The starting design was a 90-residue minibinder against an ogr/Delta-like zinc finger family protein from Proteus.

Target: MKLIKVLCPACSAKAKIHYIKMKGENNDPELYCACNDLECGMTFVLDVTFSHTLNPSKLTQSSPSIEQGENSHVI

Starting design: GYVYANVDVELEISRDGHDIEMRILRMRFYGEETVEIDFSDRPEYSPPGSPAFNFLRRMGFSPDEVDDVINDILLMSFARAYRIIKRLEQ

Backbone model:
């Protein structure tokens, strides 16, 4: 079983999630976390946001021939 | 036979404009016994020997997985609550 690990950015100890804010009209998640190491005492926020597309949506894709690399021949 | 281990999560939900905040209040594990974590008092991690730690250990999780399981349950509960909120707004 694989579980998402939340690690403290300061000391790499495990961290716990206390609450979430769903921000703005898009309700982008922000996870409010605290380090389990009480001597560290760090609290921090993790953002969950769109990064980038791997494959464009079939709903908006008009041409399958626009693959990078496949249309670029190495001579 | 079988024993079901069910988890209930109590959330405090508030709204400020478009922002939705969901804070965990309590997590309750049901099995052969009932075990509760009370997050409203803010010592929210489950140290070795605590009832929640022992419950999750009996479920087969290693000592270093206990906090990860609690975080996973919280994330699933937030996602479920969020879906319910959005359904009600439609």
């Amino acid at each position: 079983m694989k579980l998402i690990k939340v690690l403290c950015p300061a000391c790499s100890a495990k961290a716990k999630i206390h609450y979430i804010k769903m921000k703005g009209e898009n309700n982008d998640p922000e996870l409010y976390c605290a380090c389990n190491d009480l001597e560290c005492g760090m609290t921090f926020v993790l953002d969950v946001t769109f990064s980038h597309t791997l494959n464009p949506s079939k709903l908006t894709q008009s041409s399958p021939s626009i693959e990078q690399g496949e249309n670029s021949h190495v001579i | 036979g079988y024993v079901y281990a069910n988890v209930d999560v109590e959330l405090e939900i508030s709204r400020d404009g478009h922002d939705i905040e969901m804070r965990i209040l309590r997590m309750r594990f049901y099995g052969e016994e009932t075990v509760e974590i009370d997050f409203s008092d803010r010592p929210e991690y489950s140290p070795p020997g605590s009832p929640a730690f022992n419950f999750l250990r009996r479920m087969g999780f290693s000592p270093d997985e206990v906090d990860d399981v609690i975080n996973d349950i919280l994330l699933m509960s937030f996602a479920r609550a969020y879906r319910i909120i959005k359904r009600l707004e439609q």

All structures and effects described here came from computation, not from experiment.

The binder's second strand paired with a target strand, its Ile20 and Met22 making backbone hydrogen bonds to target Met22 and Ile20, respectively. Its second helix lay alongside, setting Leu75 and Phe78 against largely hydrophobic target side chains. Around them, binder Asp19, Asp67 and Asp68 formed salt bridges with target lysines. Each trial made one swap in the best design so far, called the baseline.

The first trial changed Arg23 to Glu in the binder's second strand, and predicted affinity stayed about the same. Both side chains rested on target Tyr19, and binder Tyr2 gained a contact with target Met1. Tolerance of a reversed charge suggested that the tyrosine contact relied on the side chain's carbon stem. Arg23 was retained.

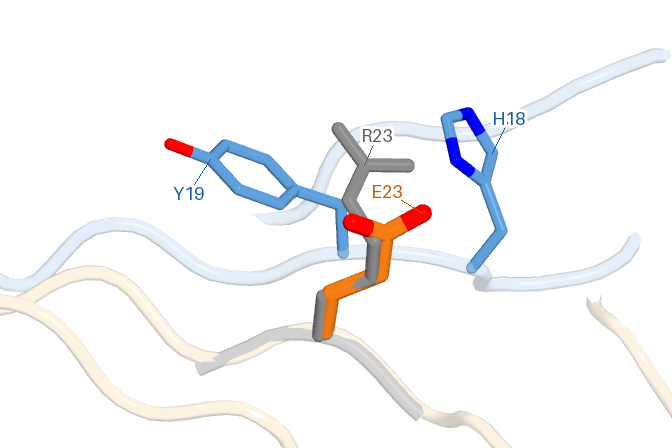
Arg23 to Glu beside target His18 and Tyr19, with the old side chain in gray, the new one in orange and target residues in blue. Only one of the repeated predictions is pictured each time, with dashes for its possible hydrogen bonds; only those that persist from model to model count as bonds in the text.

Swapping Tyr45 to Arg in a binder loop also made little difference to predicted affinity. The tyrosine had lain against target Lys16, whereas the arginine reached target Asn36. One contact may have compensated for the other, and the baseline stood.

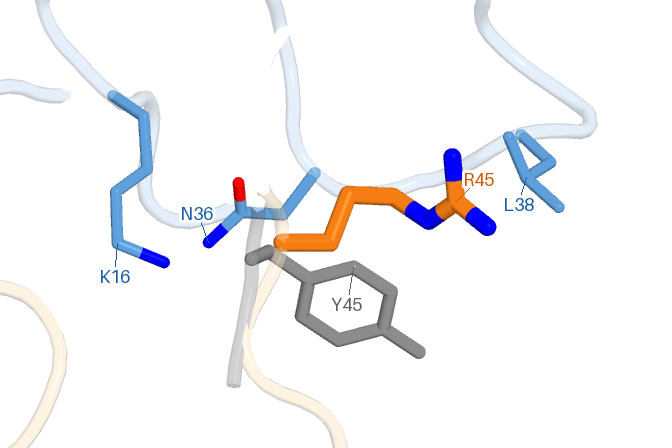
Tyr45 to Arg, with target Lys16, Asn36 and Leu38.

In the second helix, Asp68 to Glu lowered predicted affinity. The aspartate had touched target Leu3 and formed a salt bridge with target Lys14, but the variant could not be placed reliably. Since the charge was conserved, the extra methylene group was probably a poor fit.

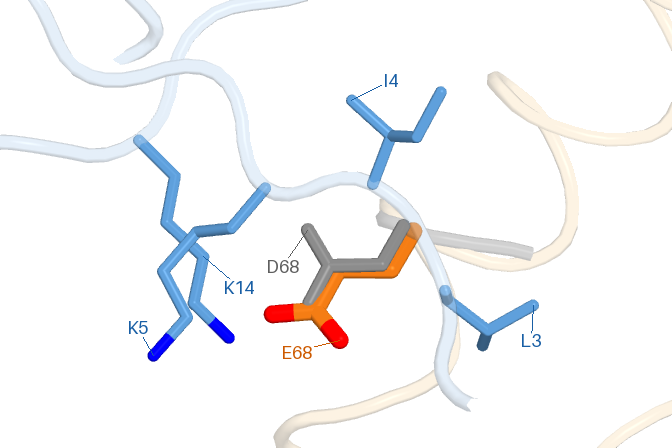
Asp68 to Glu, with target Leu3, Ile4, Lys5 and Lys14.

Asp19 to Pro, in the second strand, gave far lower predicted affinity. The aspartate had supplied a salt bridge to target Lys23 and a hydrogen bond to the backbone of target Gly24. A proline side chain can make neither and may also have distorted the pairing strand, although no dependable model of the complex emerged to show this.

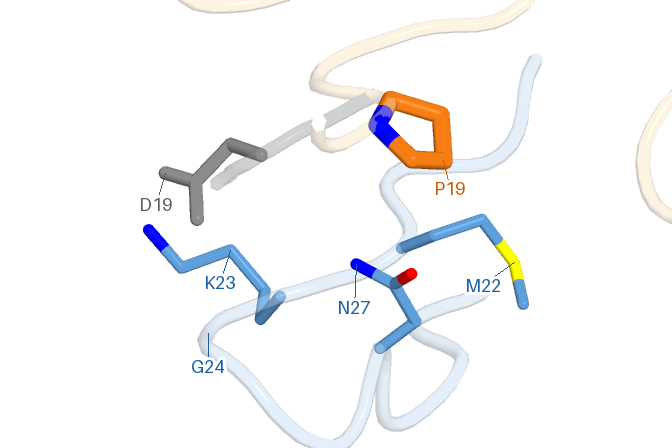
Asp19 to Pro, laid onto the earlier design's pose, with target Met22, Lys23, Gly24 and Asn27.

The next trial changed Arg23 to Ala, and predicted affinity fell steeply. Arginine had leaned on target Tyr19; with alanine, the binder's position became uncertain. Given that glutamate had served equally well, this strand site appeared to need a side chain long enough to reach the ring, whichever charge it carried.

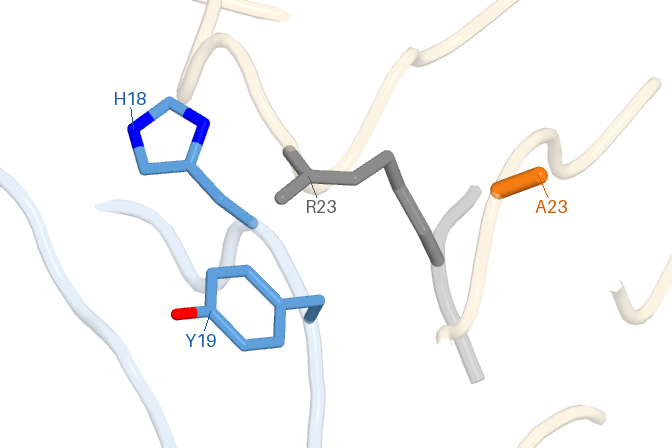
Arg23 to Ala, laid onto the earlier design's pose, with target His18 and Tyr19.

With Tyr82 to Ser, late in the second helix, predicted affinity was lower. The tyrosine had packed against target Met22 and hydrogen-bonded to target Asn27, while the variant had no well-defined binding arrangement. Serine keeps a hydroxyl, but without the ring it probably lacked the reach for these contacts.

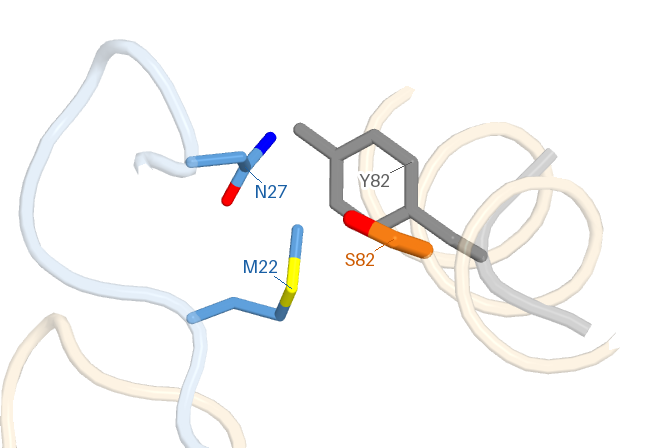
Tyr82 to Ser, with target Met22 and Asn27.

Changing Pro47 to Arg in a binder loop raised predicted affinity. Neither residue made a lasting contact with the target, so the contacts did not explain the gain. A change in the loop's shape or flexibility was one possibility. Arg47 was carried into the new baseline.

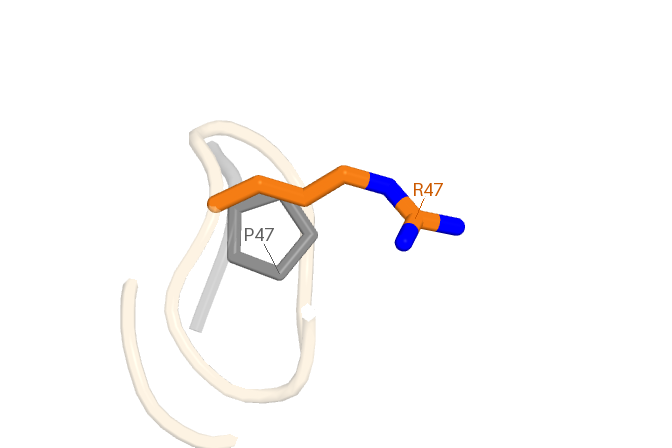
Pro47 to Arg, with no target residue close enough to be drawn.

On this baseline, Phe78 to Asn in the second helix led to lower predicted affinity. The ring had covered target Tyr19 and Ile20, but asparagine reached only Ile20, and binder Met22 lost its packing against target Ile20 and Met22. A new salt bridge from binder Asp19 to target Lys21 apparently could not make up for the lost hydrophobic contact.

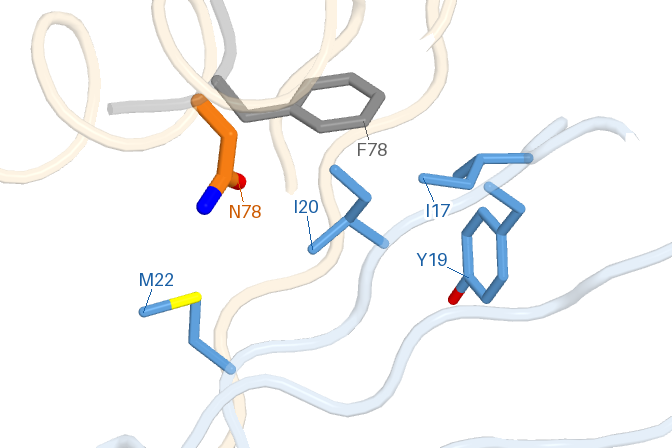
Phe78 to Asn, with target Ile17, Tyr19, Ile20 and Met22.

The loop swap Tyr45 to Lys also lowered predicted affinity. Where tyrosine had packed against target Lys16, lysine only grazed it. Positive charge alone was an incomplete explanation, since arginine had been tolerated here, albeit before Arg47 was added. The difference may have been that arginine found another partner and lysine did not.

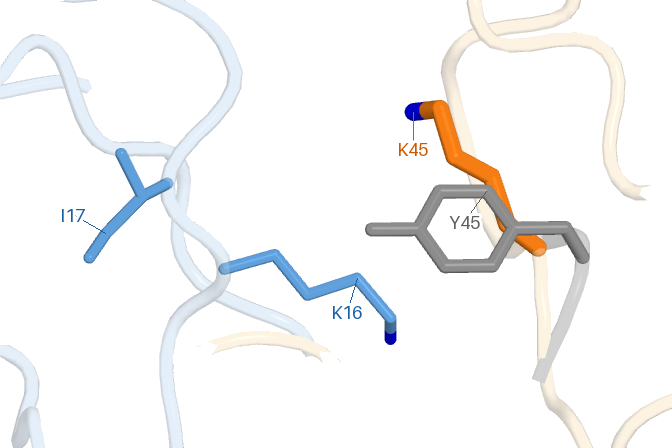
Tyr45 to Lys, with target Lys16 and Ile17.

Ile85 to Leu, near the end of the second helix, left predicted affinity essentially unchanged. Neither of these similar side chains engaged the target steadily. Binder Met22 lost its packing with target Met22 at no evident cost, and the swap was not kept.

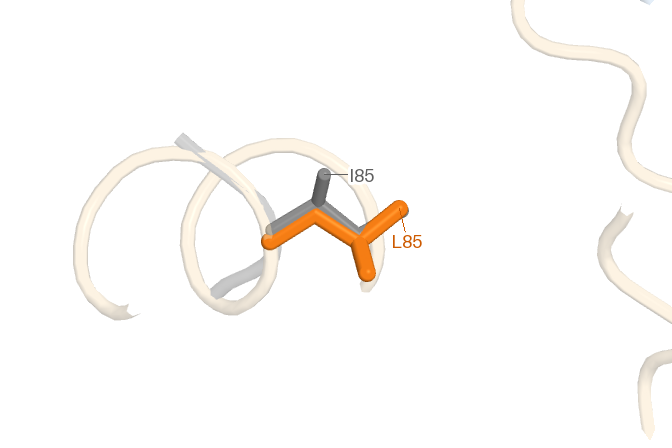
Ile85 to Leu, with no target residue near enough to show.

Earlier in that helix, Asp72 to Ser gave higher predicted affinity. Aspartate had simply rested against target Leu3, whereas serine hydrogen-bonded to the backbone of target Ile4. Binder Phe61 and Glu65 now met target Leu3, and binder Leu75 reached target Ile4. A small, neutral side chain probably let this hydrophobic stretch of the target settle closer. Ser72 joined Arg47 in the baseline.

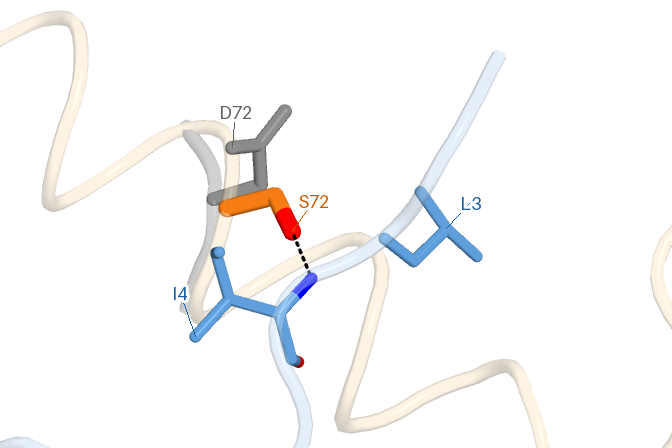
Asp72 to Ser, with target Leu3 and Ile4.

After the nearby swap Leu74 to His, predicted affinity was much lower. Histidine packed against target Ile17, which leucine had only brushed, and binder Asp19 gained a contact with target Lys21. However, Asp19 lost its salt bridge to target Lys23, binder His18 its backbone hydrogen bond to target Asn27, and binder Ile20 its packing with target Met22. Accommodating the polar ring seemed to have disturbed the strand side of the interface.

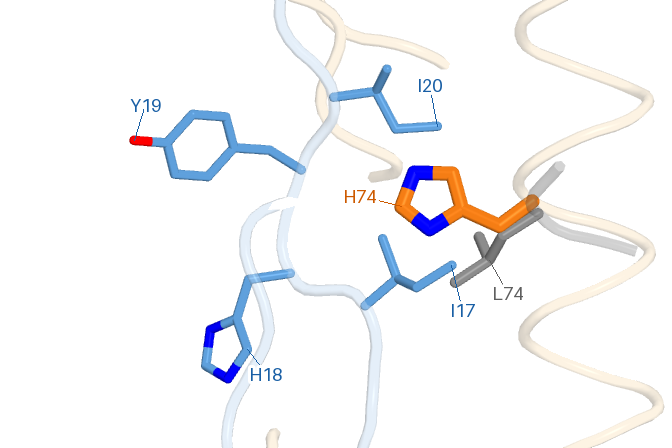
Leu74 to His, with target Ile17, His18, Tyr19 and Ile20.

Asn71 to His, in the same helix, sharply lowered predicted affinity. The asparagine had packed against target Ile17 and hydrogen-bonded to the backbone of target Ala15 and Ile17. The variant yielded no trustworthy pose. Bonds to a backbone demand precise geometry, which the bulkier imidazole probably could not reproduce.

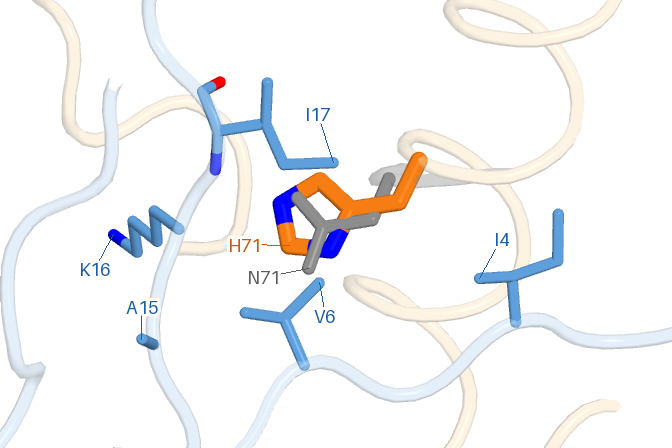
Asn71 to His, with target Ile4, Val6, Ala15, Lys16 and Ile17.

A trial of Phe78 to Trp brought far lower predicted affinity as well. Phenylalanine had fitted against target Tyr19 and Ile20, but how the variant sat remained unresolved. Together with the asparagine result, this suggested a site that needed a hydrophobic ring yet had no room for an indole.

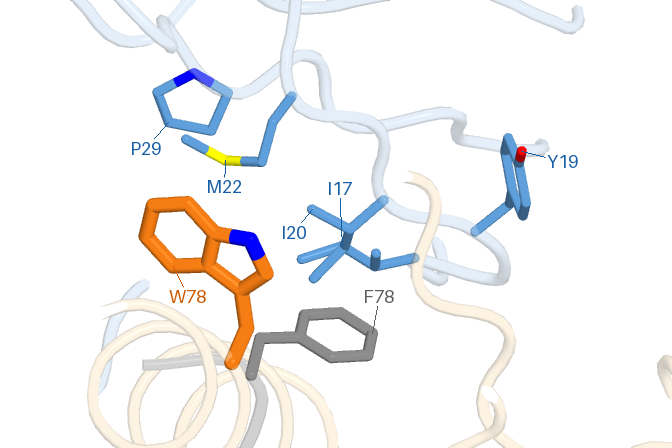
Phe78 to Trp, with target Ile17, Tyr19, Ile20, Met22 and Pro29.

In the second strand, Ile24 to Pro resulted in higher predicted affinity. Isoleucine had scarcely reached target His18, whereas proline lay against target Tyr19. Binder Phe78 extended its packing to target Ile17 and Leu31, and binder Phe61 met target Met1. Proline often disrupts strands, but its ring packs well on aromatics, and here it sat beyond the residues that paired with the target backbone. It may thus have improved the fit without breaking that pairing. Pro24 entered the baseline.

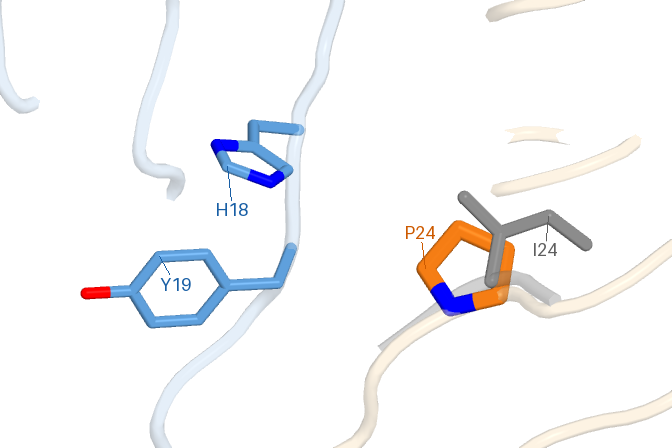
Ile24 to Pro, with target His18 and Tyr19.

Swapping Leu75 to His, midway along the second helix, caused a large drop in predicted affinity. Leucine had contacted target Ile4, Ile17 and Leu31, of which histidine kept only Ile4. Packing between binder Met22 and target Met22 also disappeared. A flat, polar ring was presumably a poor match for this aliphatic patch.

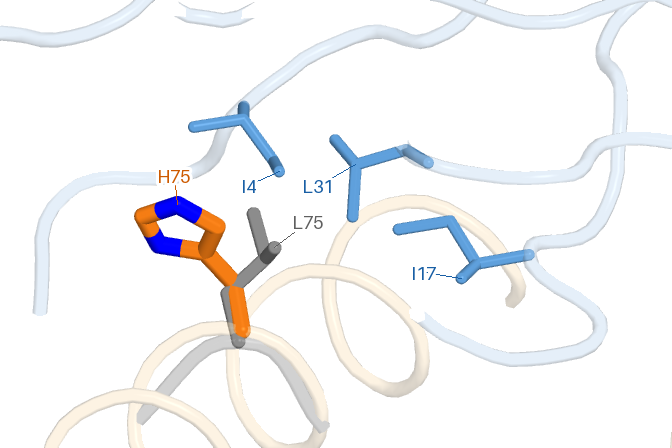
Leu75 to His, with target Ile4, Ile17 and Leu31.

At the binder's amino terminus, Gly1 to Ser had no appreciable effect on predicted affinity. Glycine had made only a glancing contact with target Met1, and serine made no steady one, so little seemed to depend on this position. Gly1 stayed.

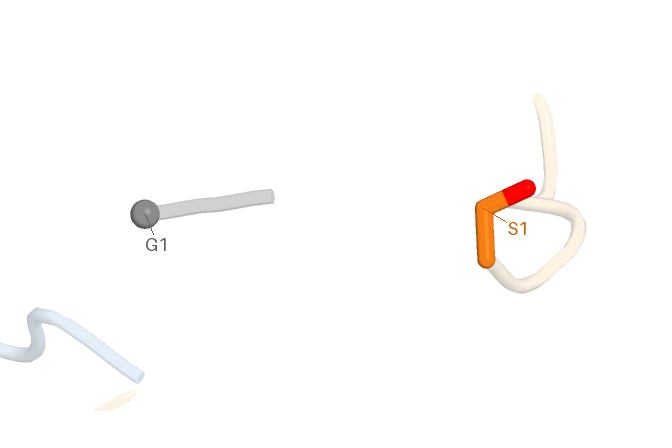
Gly1 to Ser, with the old binder laid onto the new pose and no target residue close enough to be drawn.

With the loop swap Arg42 to Lys, predicted affinity held level. Both long, positive side chains lay against target His18, which probably made them interchangeable. Contacts from binder Phe61 to target Met1 and from binder Phe78 to target Ile17 lapsed without a clear penalty. The baseline kept Arg42.

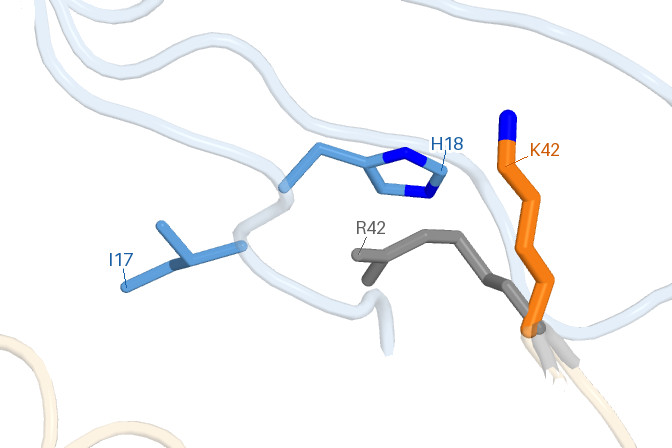
Arg42 to Lys, with target Ile17 and His18.

Asp67 to Glu, in the second helix, roughly matched the baseline in predicted affinity and was not adopted. Glutamate preserved the salt bridge to target Lys16 and the hydrogen bond to target Asn36, and also touched target Lys14. Binder Met76 replaced Phe61 against target Met1. Unlike its neighbor at position 68, this site appeared to have room for a longer acid.

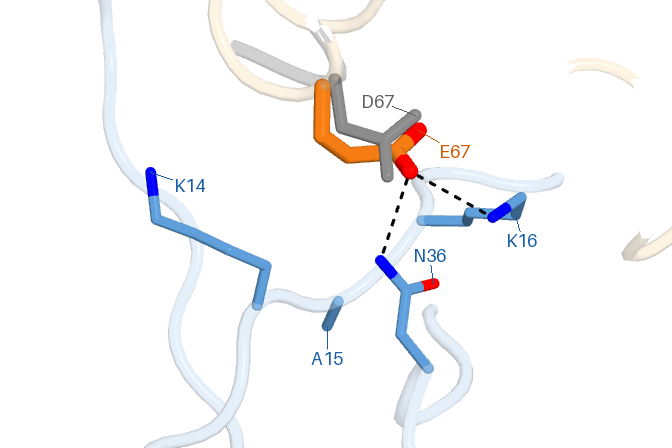
Asp67 to Glu, with target Lys14, Ala15, Lys16 and Asn36.

The best design therefore combined Pro47 to Arg, Asp72 to Ser and Ile24 to Pro. Its predicted affinity was far higher than that of the start, and its interface was modelled with confidence.

Final design: GYVYANVDVELEISRDGHDIEMRPLRMRFYGEETVEIDFSDRPEYSRPGSPAFNFLRRMGFSPDEVDDVINSILLMSFARAYRIIKRLEQ

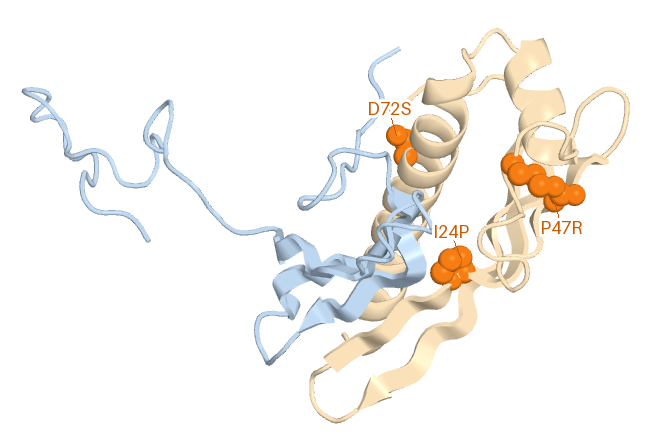
The whole final complex, with the target in pale blue, the binder in pale orange and the side chains that differ from the start as orange spheres.

Overall, the predictions favored a binder that paired with the target strand through its own Ile20 and Met22 and covered the adjoining hydrophobic patch with a helix. On that helix, they favored an aliphatic Leu75, a ring the size of phenylalanine at 78 and the reach of Tyr82, with compact Asn71 and Ser72 bonding to the target backbone. Acids at binder positions 19, 67 and 68 complemented the target's lysines, with aspartate preferred at 68. Target Tyr19 was best met by a long side chain at binder position 23 and proline at 24, while binder Arg47 helped for reasons that remained unclear.

The binder swaps to avoid, by the same predictions, were proline at 19, lysine at 45, histidine at 71, 74 or 75, truncation at 23 or 82, and either a small polar residue or a larger ring at 78.